# A nanobody against a bacterial four-helix bundle protein

The target, a bacterial four-helix bundle protein (possibly one domain of it): MSEIKSYKDLLIWQKGIDIALLSYKLIKDFPKEELYALSSQIKRCSISIASNIAEGYGRHSTQSYIQFIKIARGSLCELETQLLIAQKLGFIKEEEIFFELLNQITEESKMINSFINKLELSKS

The starting nanobody (VHH): EVQLVESGGRLVRTGGSLRLSCAASGRTISDSNVGWFRQAPGKEREVVAAIYWTGSISWHADFVKGRFTISRDNAKNTVYLQMNSLKPEDTAVYYCAAPDSEIGRRKVYYWGQGTQVTVSS

Backbone model:
Amino acid sequence: MSEIKSYKDLLIWQKGIDIALLSYKLIKDFPKEELYALSSQIKRCSISIASNIAEGYGRHSTQSYIQFIKIARGSLCELETQLLIAQKLGFIKEEEIFFELLNQITEESKMINSFINKLELSKS
Amino acid sequence: EVQLVESGGRLVRTGGSLRLSCAASGRTISDSNVGWFRQAPGKEREVVAAIYWTGSISWHADFVKGRFTISRDNAKNTVYLQMNSLKPEDTAVYYCAAPDSEIGRRKVYYWGQGTQVTVSS
Repeated sequence: MSEIKSYKDLLIWQKGIDIALLSYKLIKDFPKEELYALSSQIKRCSISIASNIAEGYGRHSTQSYIQFIKIARGSLCELETQLLIAQKLGFIKEEEIFFELLNQITEESKMINSFINKLELSKS
Repeated sequence: EVQLVESGGRLVRTGGSLRLSCAASGRTISDSNVGWFRQAPGKEREVVAAIYWTGSISWHADFVKGRFTISRDNAKNTVYLQMNSLKPEDTAVYYCAAPDSEIGRRKVYYWGQGTQVTVSS
């Protein structure tokens, strides 16, 4: 029997980790002057996705769980926006990694939305 | 079965133009980001351009800046690469790719068979 025994078993958490790692890899080539600006913001948002999924898993109510998963979704949208800004500013050097990261973000968004819908139905 | 089929590759002269097509079958690609890649003999595959699933956002590699334009027609389940001002350096097999929609830890892309573009002097 396949069971979810920890937030680490959640596919949305696992993909959130992968998104953070790819984001860190991508920003290594950003201009040094962005260290405390766009690079810092991307790091924060990328970590927040998996962190909020884990936080929600530790909550006692389904409604609280849903709210943390929605916060993770917001961080995902913020990360996507910041990456698109970085691309438009010409900061992206590893274009294949950028394509892969945007695809991972797209899939994570779909998985998170499906997960929220599943939780919403289980409240009844 | 999901398939991506590239077409439109041929021999053209330097300065010429060419439009490549990537037609999908077996699923819609309207919710997928799609990329065009190329590989010349003995070289690593490299991304050329990509288009977001909404169609309103796209990006291009620096080496094709201003010469290539990616677009999509979701009604035809097709993505295009318009290539202008072609150079001999653009000679390669061109592939399109889209992510597999299956959920999992391993990234899997569907790839086409490729279409040959040859640019002569």

The site lay on the target's helices, where hydrophobic L84, F98, F99 and L102 sat among polar residues such as E95, N103 and K110. The binder covered the hydrophobic patch mainly with CDR2 and framework residues. CDR1 hydrogen-bonded to target N103, T106 and K110, while CDR3 reached from target F99 to L11.

All structures and outcomes here were computed, and none was tested experimentally. Each candidate was made from, and compared with, the best design so far, called the reference. Mutations are always in the binder, and numbering runs sequentially along each chain.

## CDR2 and its neighbouring loops

The first candidate combined W59V and G104Q. In CDR2, W59 had rested against target Q87, E95, F98 and F99, while G104 in CDR3 had grazed target K15. The modelled interface deteriorated, and the binder could not be placed reliably. Valine may have been too small to cover the target's phenylalanines, though either mutation could have been responsible.

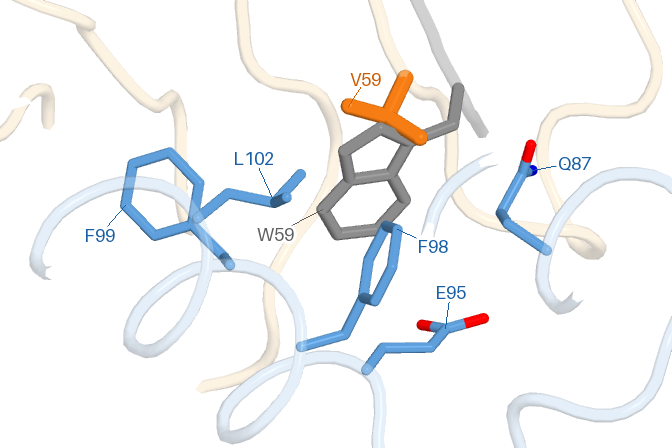
W59V beside target Q87, E95, F98, F99 and L102, with the old side chain gray, the new one orange and target residues blue. Dashes in these pictures mark polar contacts in a single prediction; the description keeps to bonds found in a majority of the models.

Next came G35K in CDR1 with G104D, replacing glycines that had lightly touched target F99 and K15, respectively. This candidate was expected to be a weaker binder. With no dependable pose to inspect, crowding by the added side chains was only a guess.

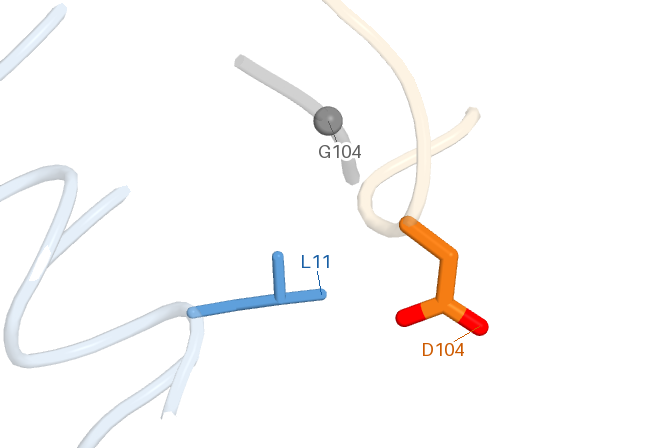
G104D near target L11, with the variant laid onto the reference pose.

S32Y and I103G changed a CDR1 serine with no steady contact and a CDR3 isoleucine that had leaned on target L11. The modelled interface was about as good as before, and the reference stayed. Y32 brushed target K110, and G103 brushed target L11 and M111. Binder D31 lost its packing and salt bridge with target K110, but binder W53 settled against target T106 and K110, and binder W59 reached target L102. Gains and losses may have cancelled.

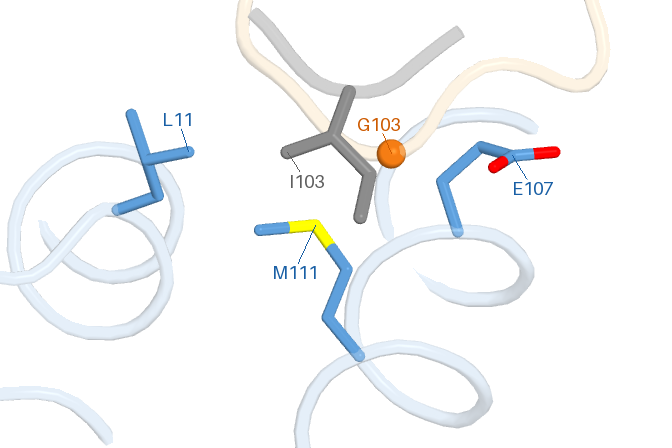
I103G with target L11, E107 and M111.

Y52L was paired with P99A. In CDR2, Y52 had hydrogen-bonded to target E80 and packed against it and L102; in CDR3, P99 had contacted target N103. Predicted binding was essentially unchanged, and neither mutation was kept. L52 met target L84, and A99 still met target N103. The tyrosine's hydrogen bond seemed dispensable, perhaps offset by the new hydrophobic contact.

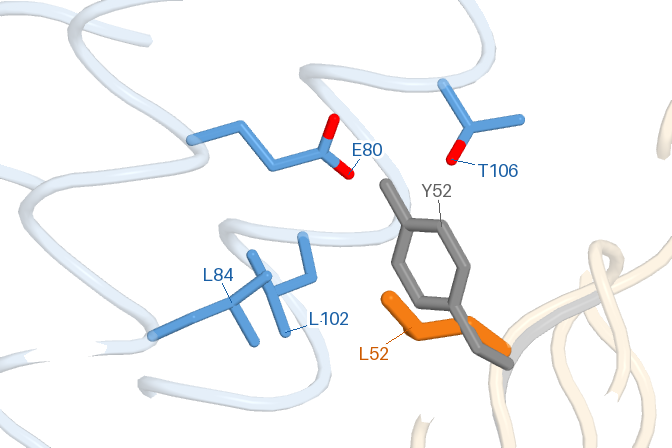
Y52L among target E80, L84, L102 and T106.

G35D and I57R replaced the glycine beside target F99 and a CDR2 isoleucine lying against target L84. A weaker binder was expected, and no trustworthy pose emerged. Both mutations put charge beside hydrophobic surface, where shedding water is costly, so either might have hurt.

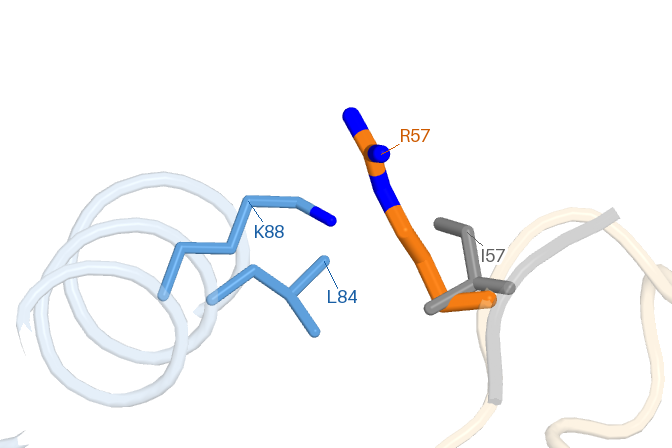
I57R near target L84 and K88, with the variant superimposed on the reference pose.

## CDR3 and the polar border

P99Q and K107Y both fell in CDR3. P99 had touched target N103, while K107 had lain along target E100 and Q104 and hydrogen-bonded to the E100 backbone. The modelled interface deteriorated, leaving the binder's position uncertain. Losing proline's rigidity or lysine's hydrogen bond might have unsettled the loop.

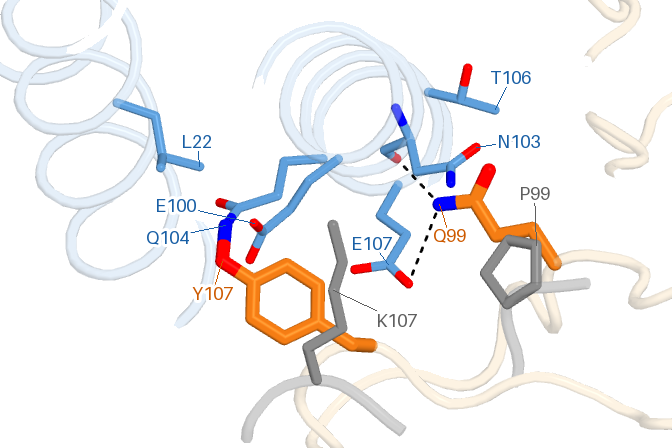
K107Y and P99Q with target E100, N103, Q104, T106 and E107.

W59R removed the tryptophan covering target F98 and F99, and its partner R105S removed a CDR3 arginine just within reach of target D18. The pair was expected to weaken binding and gave no reliable pose. Arginine is plausibly a poor substitute for an aromatic ring on this patch, but its effect was not isolated.

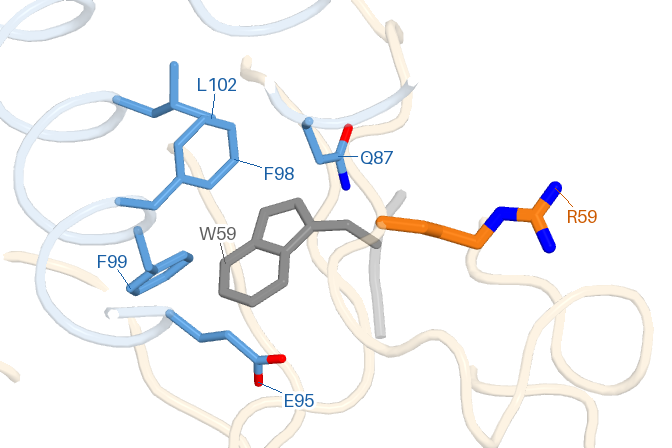
W59R beside target Q87, E95, F98, F99 and L102.

Another candidate carried N33D and G104Y. N33 in CDR1 had hydrogen-bonded to target N103 and T106, and G104 had skimmed target K15. The modelled interface deteriorated, with no settled placement. Aspartate lacks asparagine's hydrogen-bond donor, and tyrosine needs far more room than glycine; either difference could have mattered.

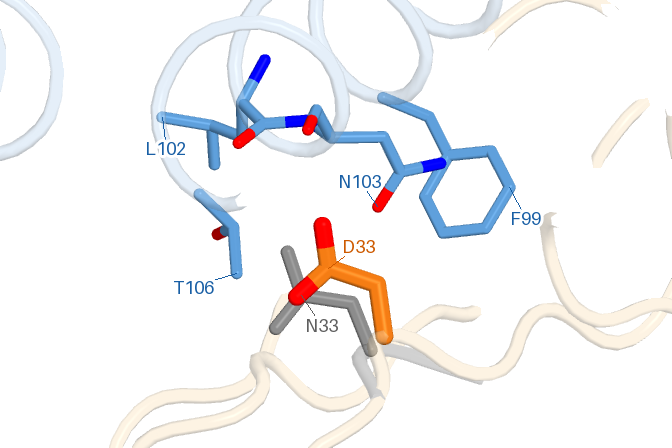
N33D near target F99, L102, N103 and T106, with the variant laid onto the reference pose.

R105F alone replaced the arginine at the edge of target D18. The result was expected to be a weaker binder, and its pose was unresolved. Such a faint original contact hardly explained this, though a positive side chain may suit the aspartate's surroundings better than a hydrophobic ring.

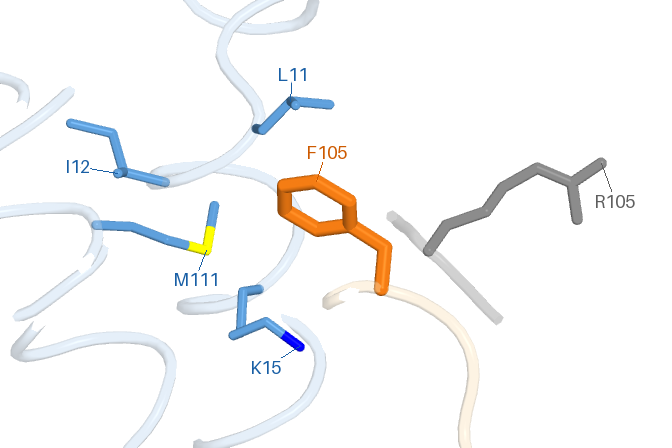
R105F with target L11, I12, K15 and M111.

## The patch around target L84 and the middle of CDR3

I57F changed only the isoleucine resting on target L84. The modelled interface improved, and this candidate became the reference. F57 kept the contact with target L84 and added K88, while binder W59 traded packing against target E95 for L102. The broad ring probably spanned the leucine and the hydrocarbon stem of the lysine better than isoleucine could.

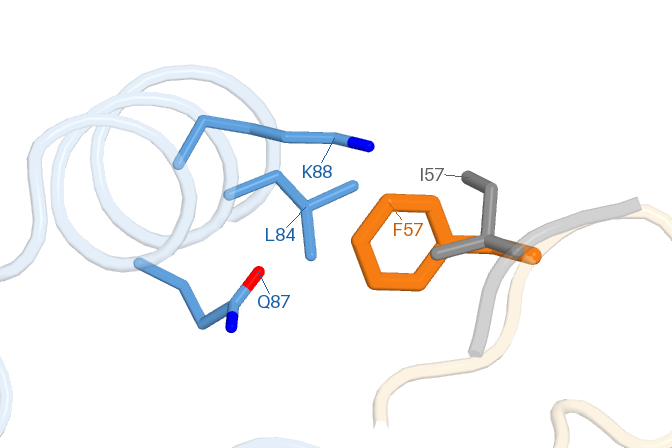
I57F beside target L84, Q87 and K88.

E102S and I103G were then added in CDR3. E102 had no steady partner, and I103 by now only grazed target L11. This candidate was expected to be a stronger binder, so both mutations were carried forward with F57. Neither new residue made a lasting contact, leaving the gain unexplained. Removing a negative charge or freeing the backbone may have helped the loop settle.

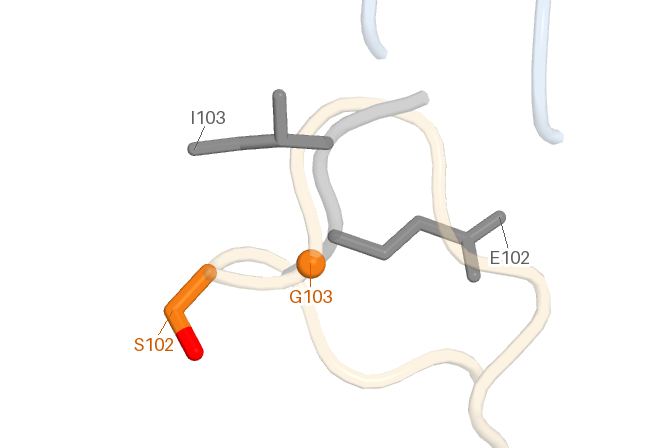
I103G and E102S, with the old binder laid onto the new pose and no target residue close enough to draw.

F57L exchanged the ring lying on target L84 and K88 for a branched side chain. The modelled interface deteriorated sharply. L57 retained only target L84, and binder G104 lost a backbone hydrogen bond that it made to target K15 in the reference, although binder W53 gained contact with target T106. Since isoleucine had also done worse than phenylalanine, hydrophobicity alone seemed insufficient here: reach and shape probably counted.

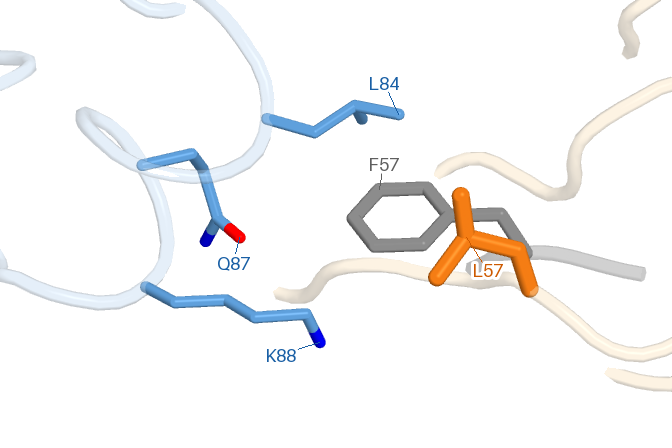
F57L beside target L84, Q87 and K88.

W59F shrank the ring system that contacted target Q87, F98, F99 and L102. Expected binding stayed about level, and the reference kept tryptophan. F59 lost target L102 but held the others, suggesting that a smaller aromatic face could do most of the same work.

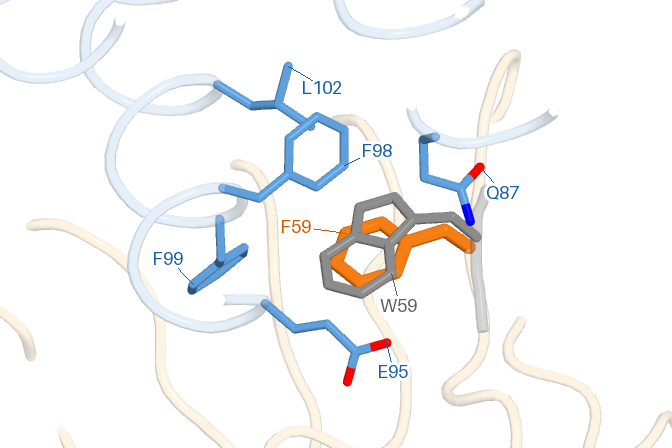
W59F with target Q87, E95, F98, F99 and L102.

## CDR3 near target K15 and D18, and CDR2 across the site

G104E gave a side chain to the glycine whose backbone hydrogen-bonded to target K15. A much weaker binder was expected. The bond disappeared, and E104 scarcely reached that lysine despite their opposite charges. Glycine probably allowed a close approach or backbone shape that larger residues could not, consistent with the earlier candidates carrying glutamine, aspartate or tyrosine here.

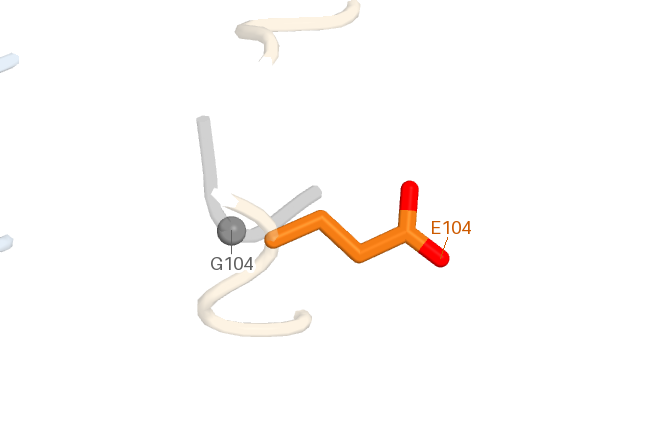
G104E, with no target residue near enough to be shown.

F57K came with R105E. F57 had covered target L84 and K88, and in this reference R105 lay against target Q14 and formed a salt bridge with target D18. The modelled interface deteriorated severely, and no credible pose remained. Each mutation could have brought like charges together, K57 with target K88 and E105 with target D18.

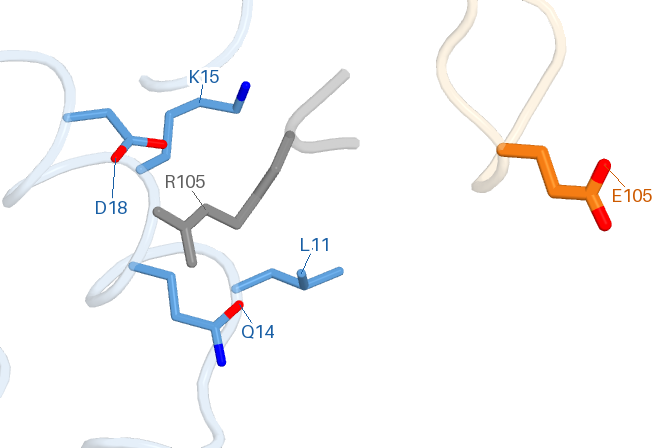
R105E near target L11, Q14, K15 and D18, with the variant overlaid on the reference pose.

F57W and R105G altered the same positions, the ring on target L84 and K88 and the arginine on target Q14 and D18. Binding was expected to be weaker. W57 touched target L84 and F98 but left K88, G105 had no steady contact, and binder G104 lost its bond to target K15. The missing salt bridge, the larger ring's different fit, or both could have been the cause.

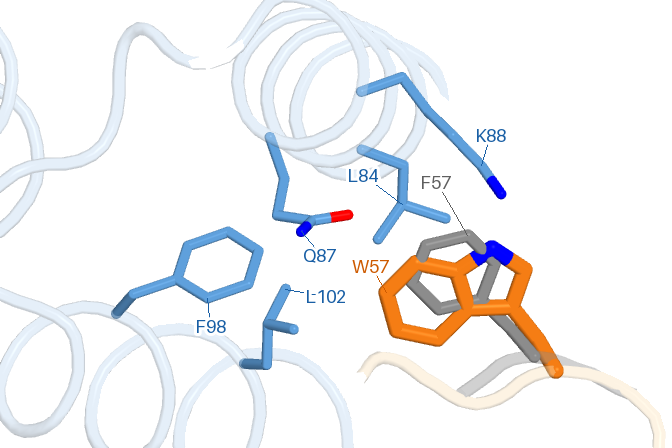
F57W among target L84, Q87, K88, F98 and L102.

Y52L appeared again, now with K107T. Y52 had hydrogen-bonded to target E80 and packed against it and L102, while K107 had rested on target E100. The modelled interface improved, making this the new reference. L52 sat against target L84 and L102, and T107 lightly touched target K15, E100 and Q104. Binder Y109 gained packing against target E100 and N103, and the backbone hydrogen bond to target K15 passed from binder G104 to R105. Leucine may have suited the hydrophobic patch while threonine let CDR3 resettle, but neither could be credited alone, and Y52L had earlier belonged to a neutral pair.

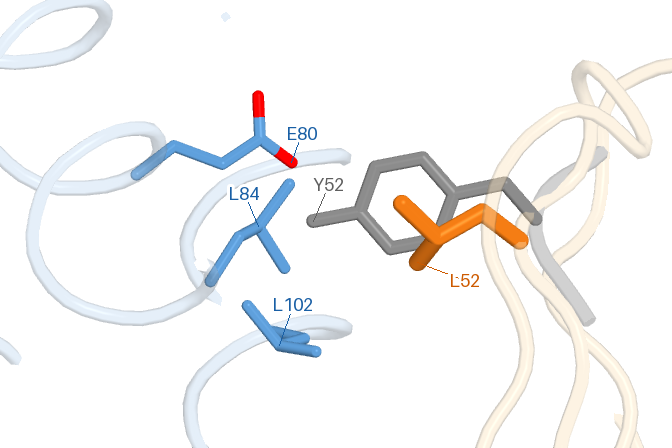
Y52L with target E80, L84 and L102.

## The interface as a whole

The best design overall carried Y52L, I57F, E102S, I103G and K107T: EVQLVESGGRLVRTGGSLRLSCAASGRTISDSNVGWFRQAPGKEREVVAAILWTGSFSWHADFVKGRFTISRDNAKNTVYLQMNSLKPEDTAVYYCAAPDSSGGRRTVYYWGQGTQVTVSS

It was expected to be a far stronger binder than the start, and its interface was predicted with confidence.

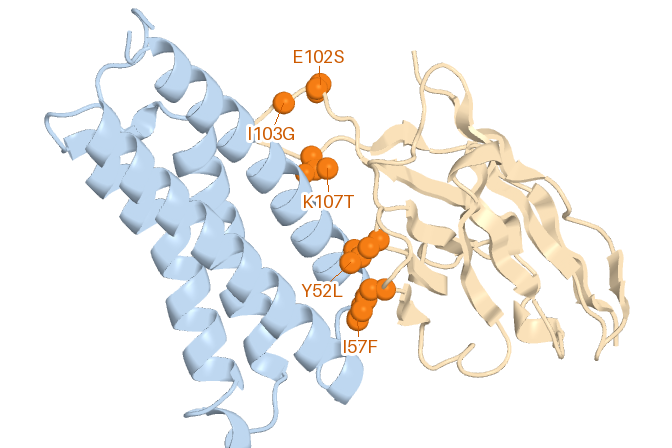
The whole final complex, with the target pale blue, the binder pale orange and side chains that differ from the start as orange spheres.

The predictions favored hydrophobic and aromatic cover for target L84, F98, F99 and L102. The clearest preference was for phenylalanine at binder position 57, reaching from target L84 to K88. Position 59 accepted tryptophan or phenylalanine, and position 52 tyrosine or leucine. Binder F37, A50 and Y109 also covered target F99, though they were never varied.

Around that patch, the favored design kept binder N33 hydrogen-bonded to target N103 and T106, and binder R105 paired with target D18. Further salt bridges, untested by mutation, joined binder D31 and R45 to target K110 and E96, respectively. In CDR3, the predictions favored glycine at 104, with smaller residues at 102, 103 and 107 supported only as parts of pairs.

Single mutations argued against leucine at 57, glutamate at 104 and phenylalanine at 105. Less directly, paired mutations suggested avoiding charge at 35, 57 and 59, valine at 59, aspartate at 33, other side chains at 104, and loss of the arginine at 105.